Designing a minibinder for the omega subunit of RNA polymerase

The target is DNA-directed RNA polymerase subunit omega from Alphaproteobacteria: MARVTIENCIKKIKNPFDLVLYASQRAKELNQGEPTDLDKENDKNTVIALREIAQEKIPLNYLKIELVKSFQKNNSLLEELEEEKKK

The starting binder, a helical protein of 93 residues: NEDIEEIEKMIEFMIKIEPRKYVESIAEKFINFLKDYIESGEISEKDKEHLIELAKTGIRLLKRFKKNYPSLASKKIEEYEKILEEILEKITQ

Computed backbone of the complex, before any changes:
């Protein structure tokens, strides 16, 4: 059974940088204990994340926001920009 | 609202501020993604083509970084480029 999971993900996220970044962000969440509705099937968390993206089991806007938060965690300038957005 | 374009602009600003840190992080994510997927089992020919393209994308990122910031090209950047080239070679045999 040959994998076609990336092929299915490209239909949802055509930009290769975005695909890698979103899958990596979700895999990080899974490594930290976040649940998945999918059967893990002995897959690594990166693959589970790709399956979630391909099956639209996780909102892409959620992943984009979490990715930005991950970058903001290490940058005080972005923290200042986020506070100004709250106005 | 929070648009996709707004997120991309933030990432680009962060690269301008700390180019080595974010380029190294992105390259590491590409390497881990490729290794995890390749090790996951039998891969279709279509996914193999996508993996080749992704490896090339990662290599182009690092080559562009070294061109734009030659004084910041760390040993880690050189190592990551070599790893991506080895992955690409293995996939294309």

The site runs from the target's N-terminal loop across a helical face bearing Ile6, Phe17, Val20, Leu50 and Phe71. All structures and effects on binding here are computed estimates, with no experiment behind them. Each variant makes one change to the template, the best design so far, and is compared with it.

Q: What comes of tyrosine in place of the binder's Glu53, in helix 3?

A: The calculation favors it, and this variant becomes the template. Glutamate has no lasting contact with the target, whereas tyrosine lies against target Pro16. Aromatic rings pair well with proline, which probably helps, although contacts also shift elsewhere.

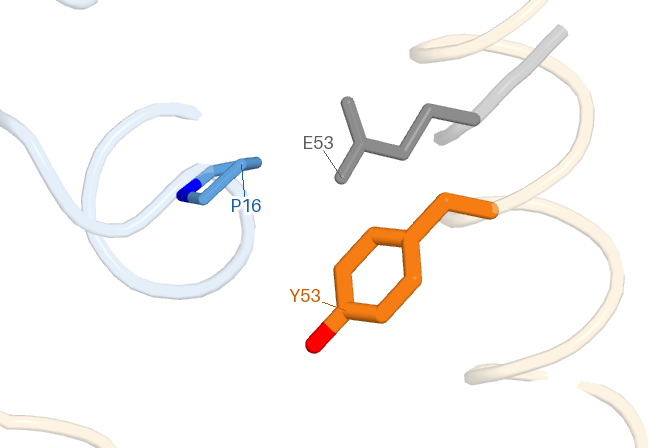
Tyrosine in place of Glu53 near target Pro16, with the old side chain gray, the new one orange and the target's residue blue. In every panel, a dashed line is a polar contact in that particular model; only those that persist from model to model count as bonds in the text.

Q: How does leucine fare in place of Glu5, in the binder's opening loop?

A: It is disfavored. Either side chain only grazes target Lys64, so leucine finds little to bury itself against, and binder Ile7 loses touch with target Asp18. Giving up a negative charge near the lysine may contribute.

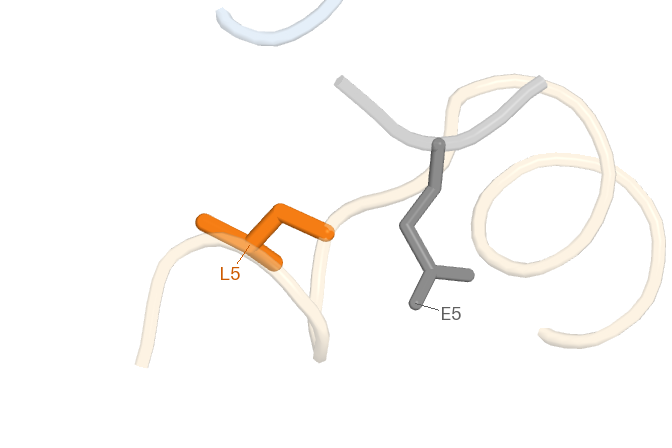
Leucine in place of Glu5, with the old binder overlaid on the new pose.

Q: What about leucine in place of the binder's Asp47, in helix 3?

A: The calculation strongly disfavors it and yields no reliable binding arrangement. Aspartate rests against target Thr5 and Ile6 and hydrogen bonds to the backbone of target Ile6 and Glu7. A leucine side chain cannot make such bonds.

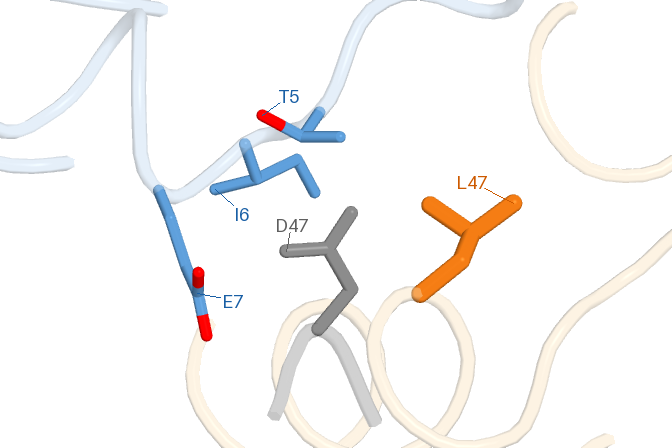
Leucine in place of Asp47, with target Thr5, Ile6 and Glu7.

Q: And glutamine in place of the same Asp47?

A: This too is strongly disfavored, with the binder's placement again uncertain. Glutamine can hydrogen bond and removes a negative charge near target Glu7, but it is longer. Together, these variants suggest that aspartate's short reach and charge suit the backbone NH groups at the start of this target helix.

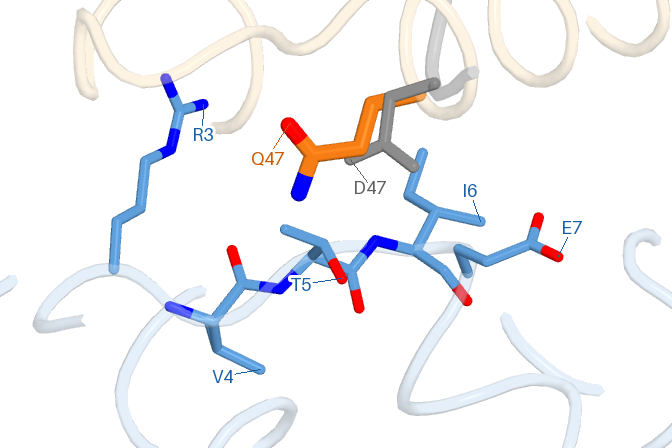
Glutamine in place of Asp47, overlaid on the template's pose, with target Arg3 through Glu7.

Q: What follows from phenylalanine in place of the binder's Ile26, in helix 2?

A: It is disfavored by a wide margin. Isoleucine just brushes target Phe17. The ring reaches target Leu21 and Phe71, but the binder shifts and its Glu8 loses a hydrogen bond to target Asn15. The extra bulk seems to fit only by disturbing the wider interface.

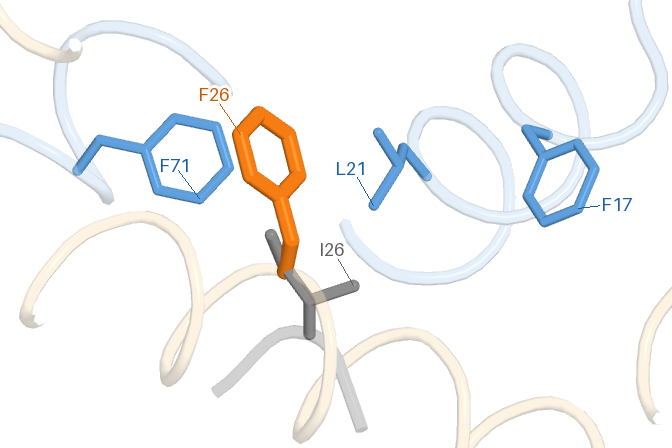
Phenylalanine in place of Ile26, with target Phe17, Leu21 and Phe71.

Q: How does the calculation treat glycine in place of the binder's Lys21, in helix 2?

A: It strongly disfavors the change. Lysine leans on target Asn74 and hydrogen bonds to its backbone, while glycine keeps no regular contact. Glycine's flexibility may also loosen the helix, so the lost bond need not be the whole cause.

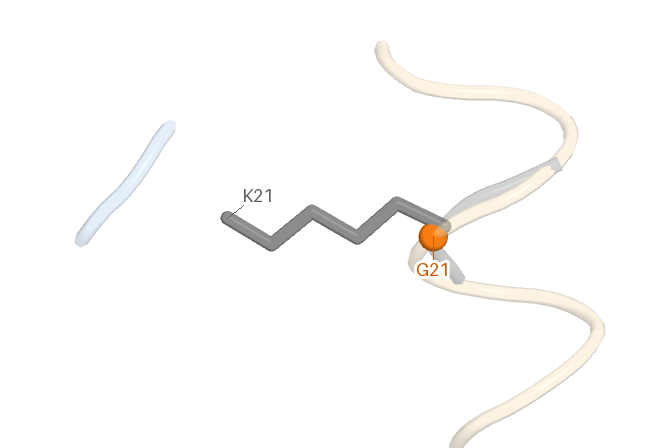
Glycine in place of Lys21, with the old binder overlaid on the new pose.

Q: What is the effect of alanine in place of the binder's His50, in helix 3?

A: The variant is heavily disfavored. Histidine covers target Ile6 and Ile10 and hydrogen bonds to target Glu7, but alanine reaches only Ile6. This spot appears to need a side chain that spans the isoleucines, perhaps with a polar edge too.

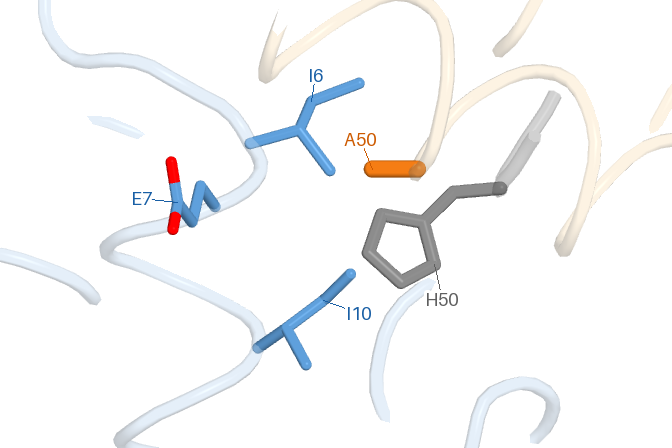
Alanine in place of His50, with target Ile6, Glu7 and Ile10.

Q: What happens with leucine in place of the binder's Phe33, in helix 2?

A: It is favored and becomes the template, which retains Tyr53. Phenylalanine contacts target Ile6, Val20, Ala23, Thr46 and Leu50, and leucine keeps only Val20, Thr46 and Leu50. Meanwhile, binder Tyr37 regains a hydrogen bond to the backbone of target Thr5. The smaller side chain may let the helix settle more comfortably.

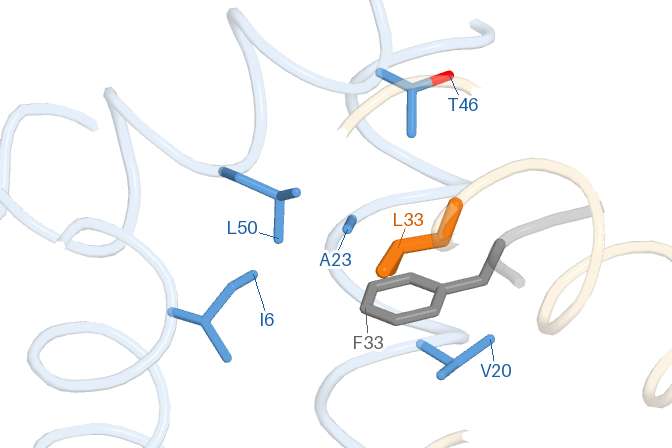
Leucine in place of Phe33, with target Ile6, Val20, Ala23, Thr46 and Leu50.

Q: How does aspartate do in place of the binder's Glu39, in helix 2?

A: The calculation disfavors it. Glutamate forms a salt bridge with target Lys44, whereas aspartate has no steady partner. The charge is the same, so the shorter reach is the likely problem.

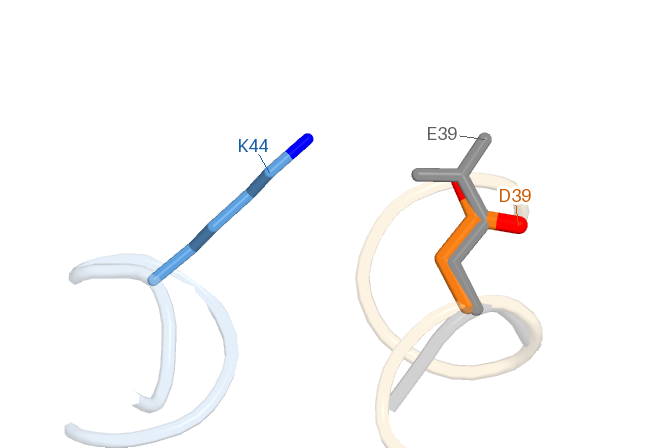
Aspartate in place of Glu39, with target Lys44.

Q: What results from methionine in place of the binder's Phe30, in helix 2?

A: The calculation has no real preference, and Phe30 stays. Both side chains sit against target Phe17 and Val20, suggesting that a flexible hydrophobic chain can substitute for the ring.

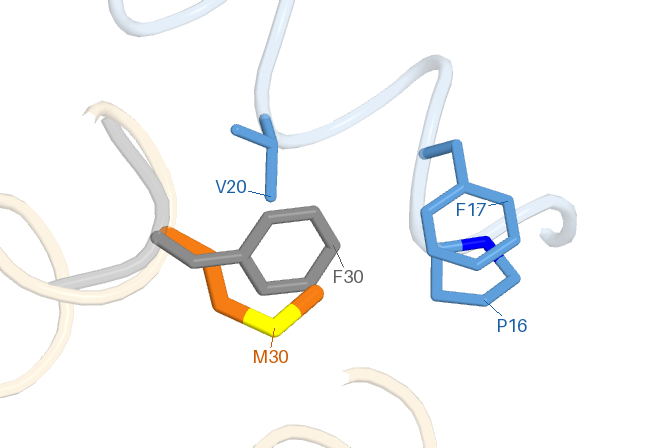
Methionine in place of Phe30, with target Pro16, Phe17 and Val20.

Q: What about threonine in place of the binder's Val23, in helix 2?

A: The result is essentially a tie, so the template stands. Neither residue consistently touches the target, and their similar shapes probably make the exchange easy.

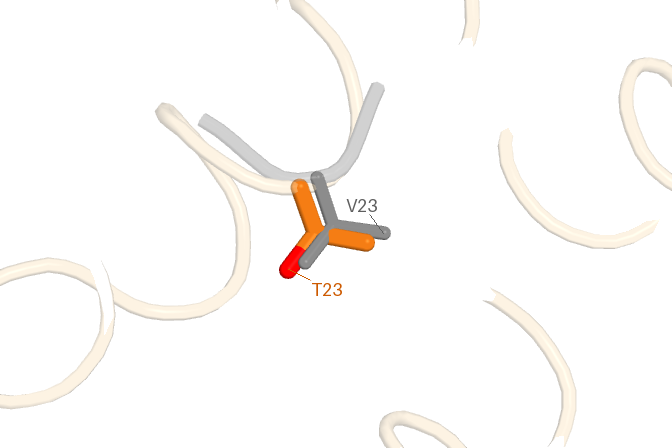
Threonine in place of Val23 in the binder.

Q: How does leucine compare in place of the binder's Ser25, in helix 2?

A: It is neither favored nor disfavored, and is not kept. Serine has no stable target contact, and leucine only skims target Phe71, apparently too lightly to matter.

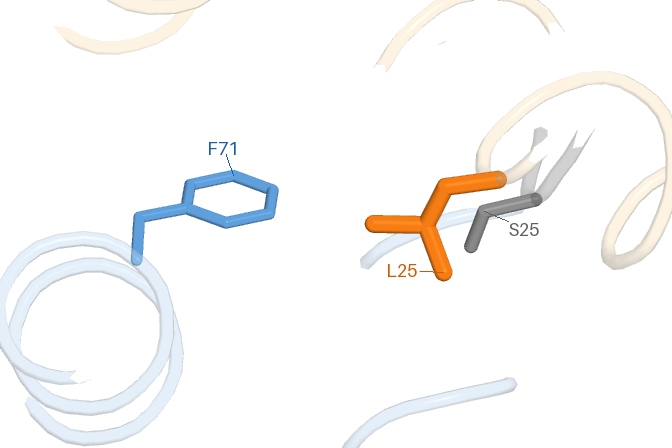
Leucine in place of Ser25, with target Phe71.

Q: What comes of alanine in place of the binder's Ile17, in helix 1?

A: The calculation rates it about level, and Ile17 remains. Isoleucine makes no persistent target contact and alanine only grazes target Leu77, so there seems little at the interface to lose.

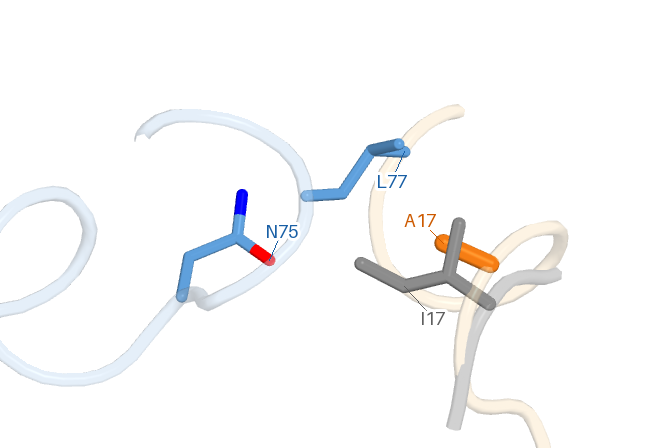
Alanine in place of Ile17, with target Asn75 and Leu77.

Q: What does isoleucine do in place of the binder's Ser40, in helix 2?

A: It is disfavored. Serine hydrogen bonds to target Arg3 and touches target Val47, while isoleucine keeps only Val47. The backbone hydrogen bonds from binder Glu42 to target Arg3 and from binder Asp47 to target Val4 also disappear. A small polar residue appears better suited beside the target's N-terminal loop.

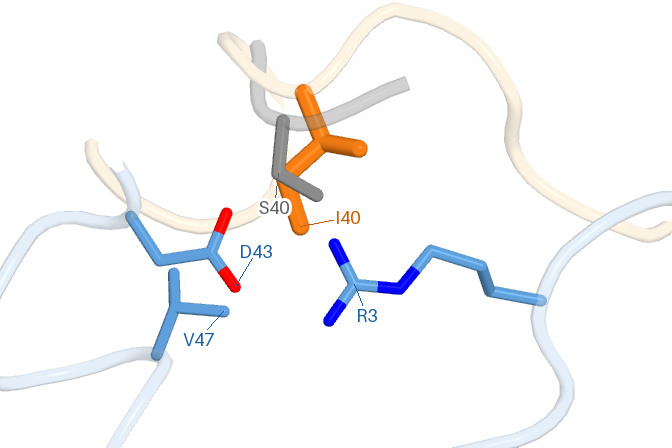
Isoleucine in place of Ser40, with target Arg3, Asp43 and Val47.

Q: What happens with tyrosine in place of the binder's Leu33?

A: The calculation strongly disfavors it and cannot place the binder with confidence. Leucine nestles among target Val20, Thr46 and Leu50. Since phenylalanine also fits here, though less favorably, tyrosine's hydroxyl is the likely obstacle, adding length and polarity in a largely hydrophobic pocket.

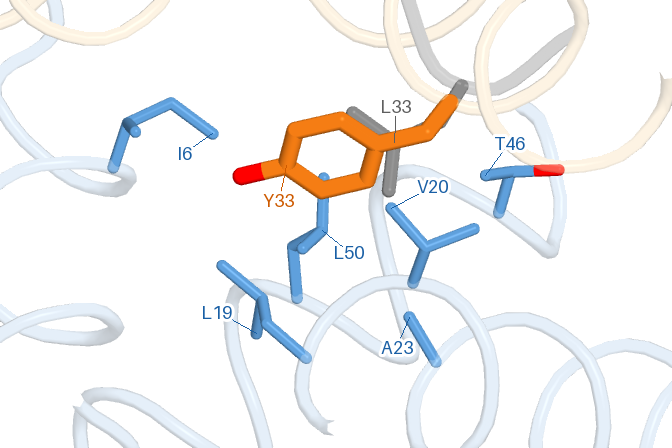
Tyrosine in place of Leu33, overlaid on the template's pose, with target Ile6, Leu19, Val20, Ala23, Thr46 and Leu50.

Q: And histidine in place of the binder's Phe30?

A: It is strongly disfavored. Histidine still meets target Phe17 and Val20, but the binder moves and its Glu8 loses the hydrogen bond to target Asn15. Given methionine's result, this patch seems to need hydrophobic character more than a ring.

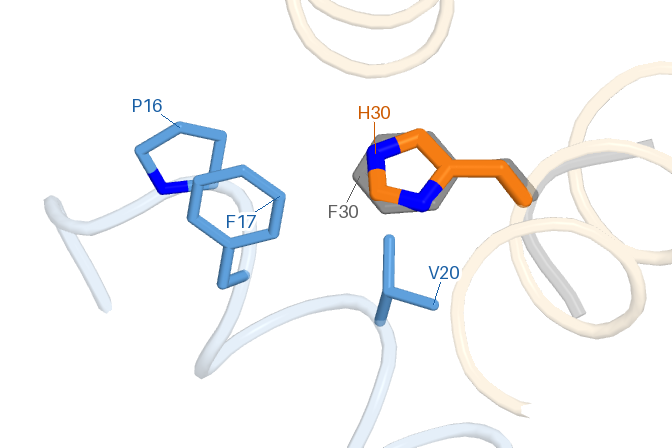
Histidine in place of Phe30, with target Pro16, Phe17 and Val20.

The best design overall carries tyrosine in place of Glu53 and leucine in place of Phe33. The calculation favors it over the start and predicts its interface with confidence.

Its sequence: NEDIEEIEKMIEFMIKIEPRKYVESIAEKFINLLKDYIESGEISEKDKEHLIYLAKTGIRLLKRFKKNYPSLASKKIEEYEKILEEILEKITQ

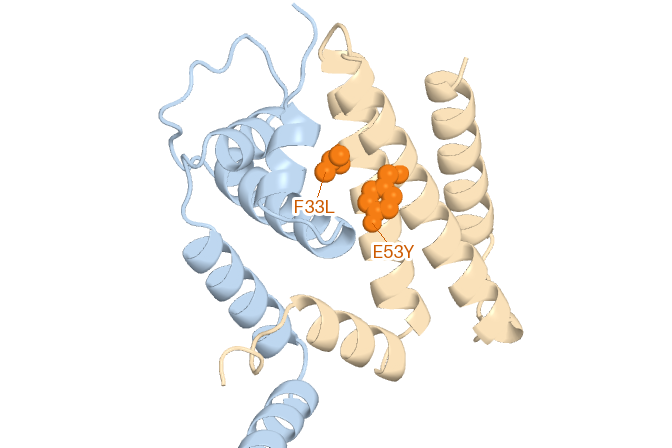
The final complex, with the target pale blue, the binder pale orange and the side chains that differ from the start as orange spheres.

The predictions favor a binder with well-fitted hydrophobic side chains on the target's helical face: leucine at binder position 33 against target Val20 and Leu50, phenylalanine or methionine at 30 against target Phe17 and Val20, and tyrosine at 53 over target Pro16. Around that core, they favor binder Asp47 on the backbone of target Val4 through Glu7, binder His50 across target Ile6 and Ile10, binder Ser40 beside target Arg3, and binder Glu39 reaching target Lys44.

Binder positions 17, 23 and 25 tolerate the changes tried. The predictions argue against polar rings at 30 or 33, phenylalanine at 26, glycine at 21, leucine at 5, shorter side chains at 39 or 50, and bulkier replacements for Ser40 or Asp47.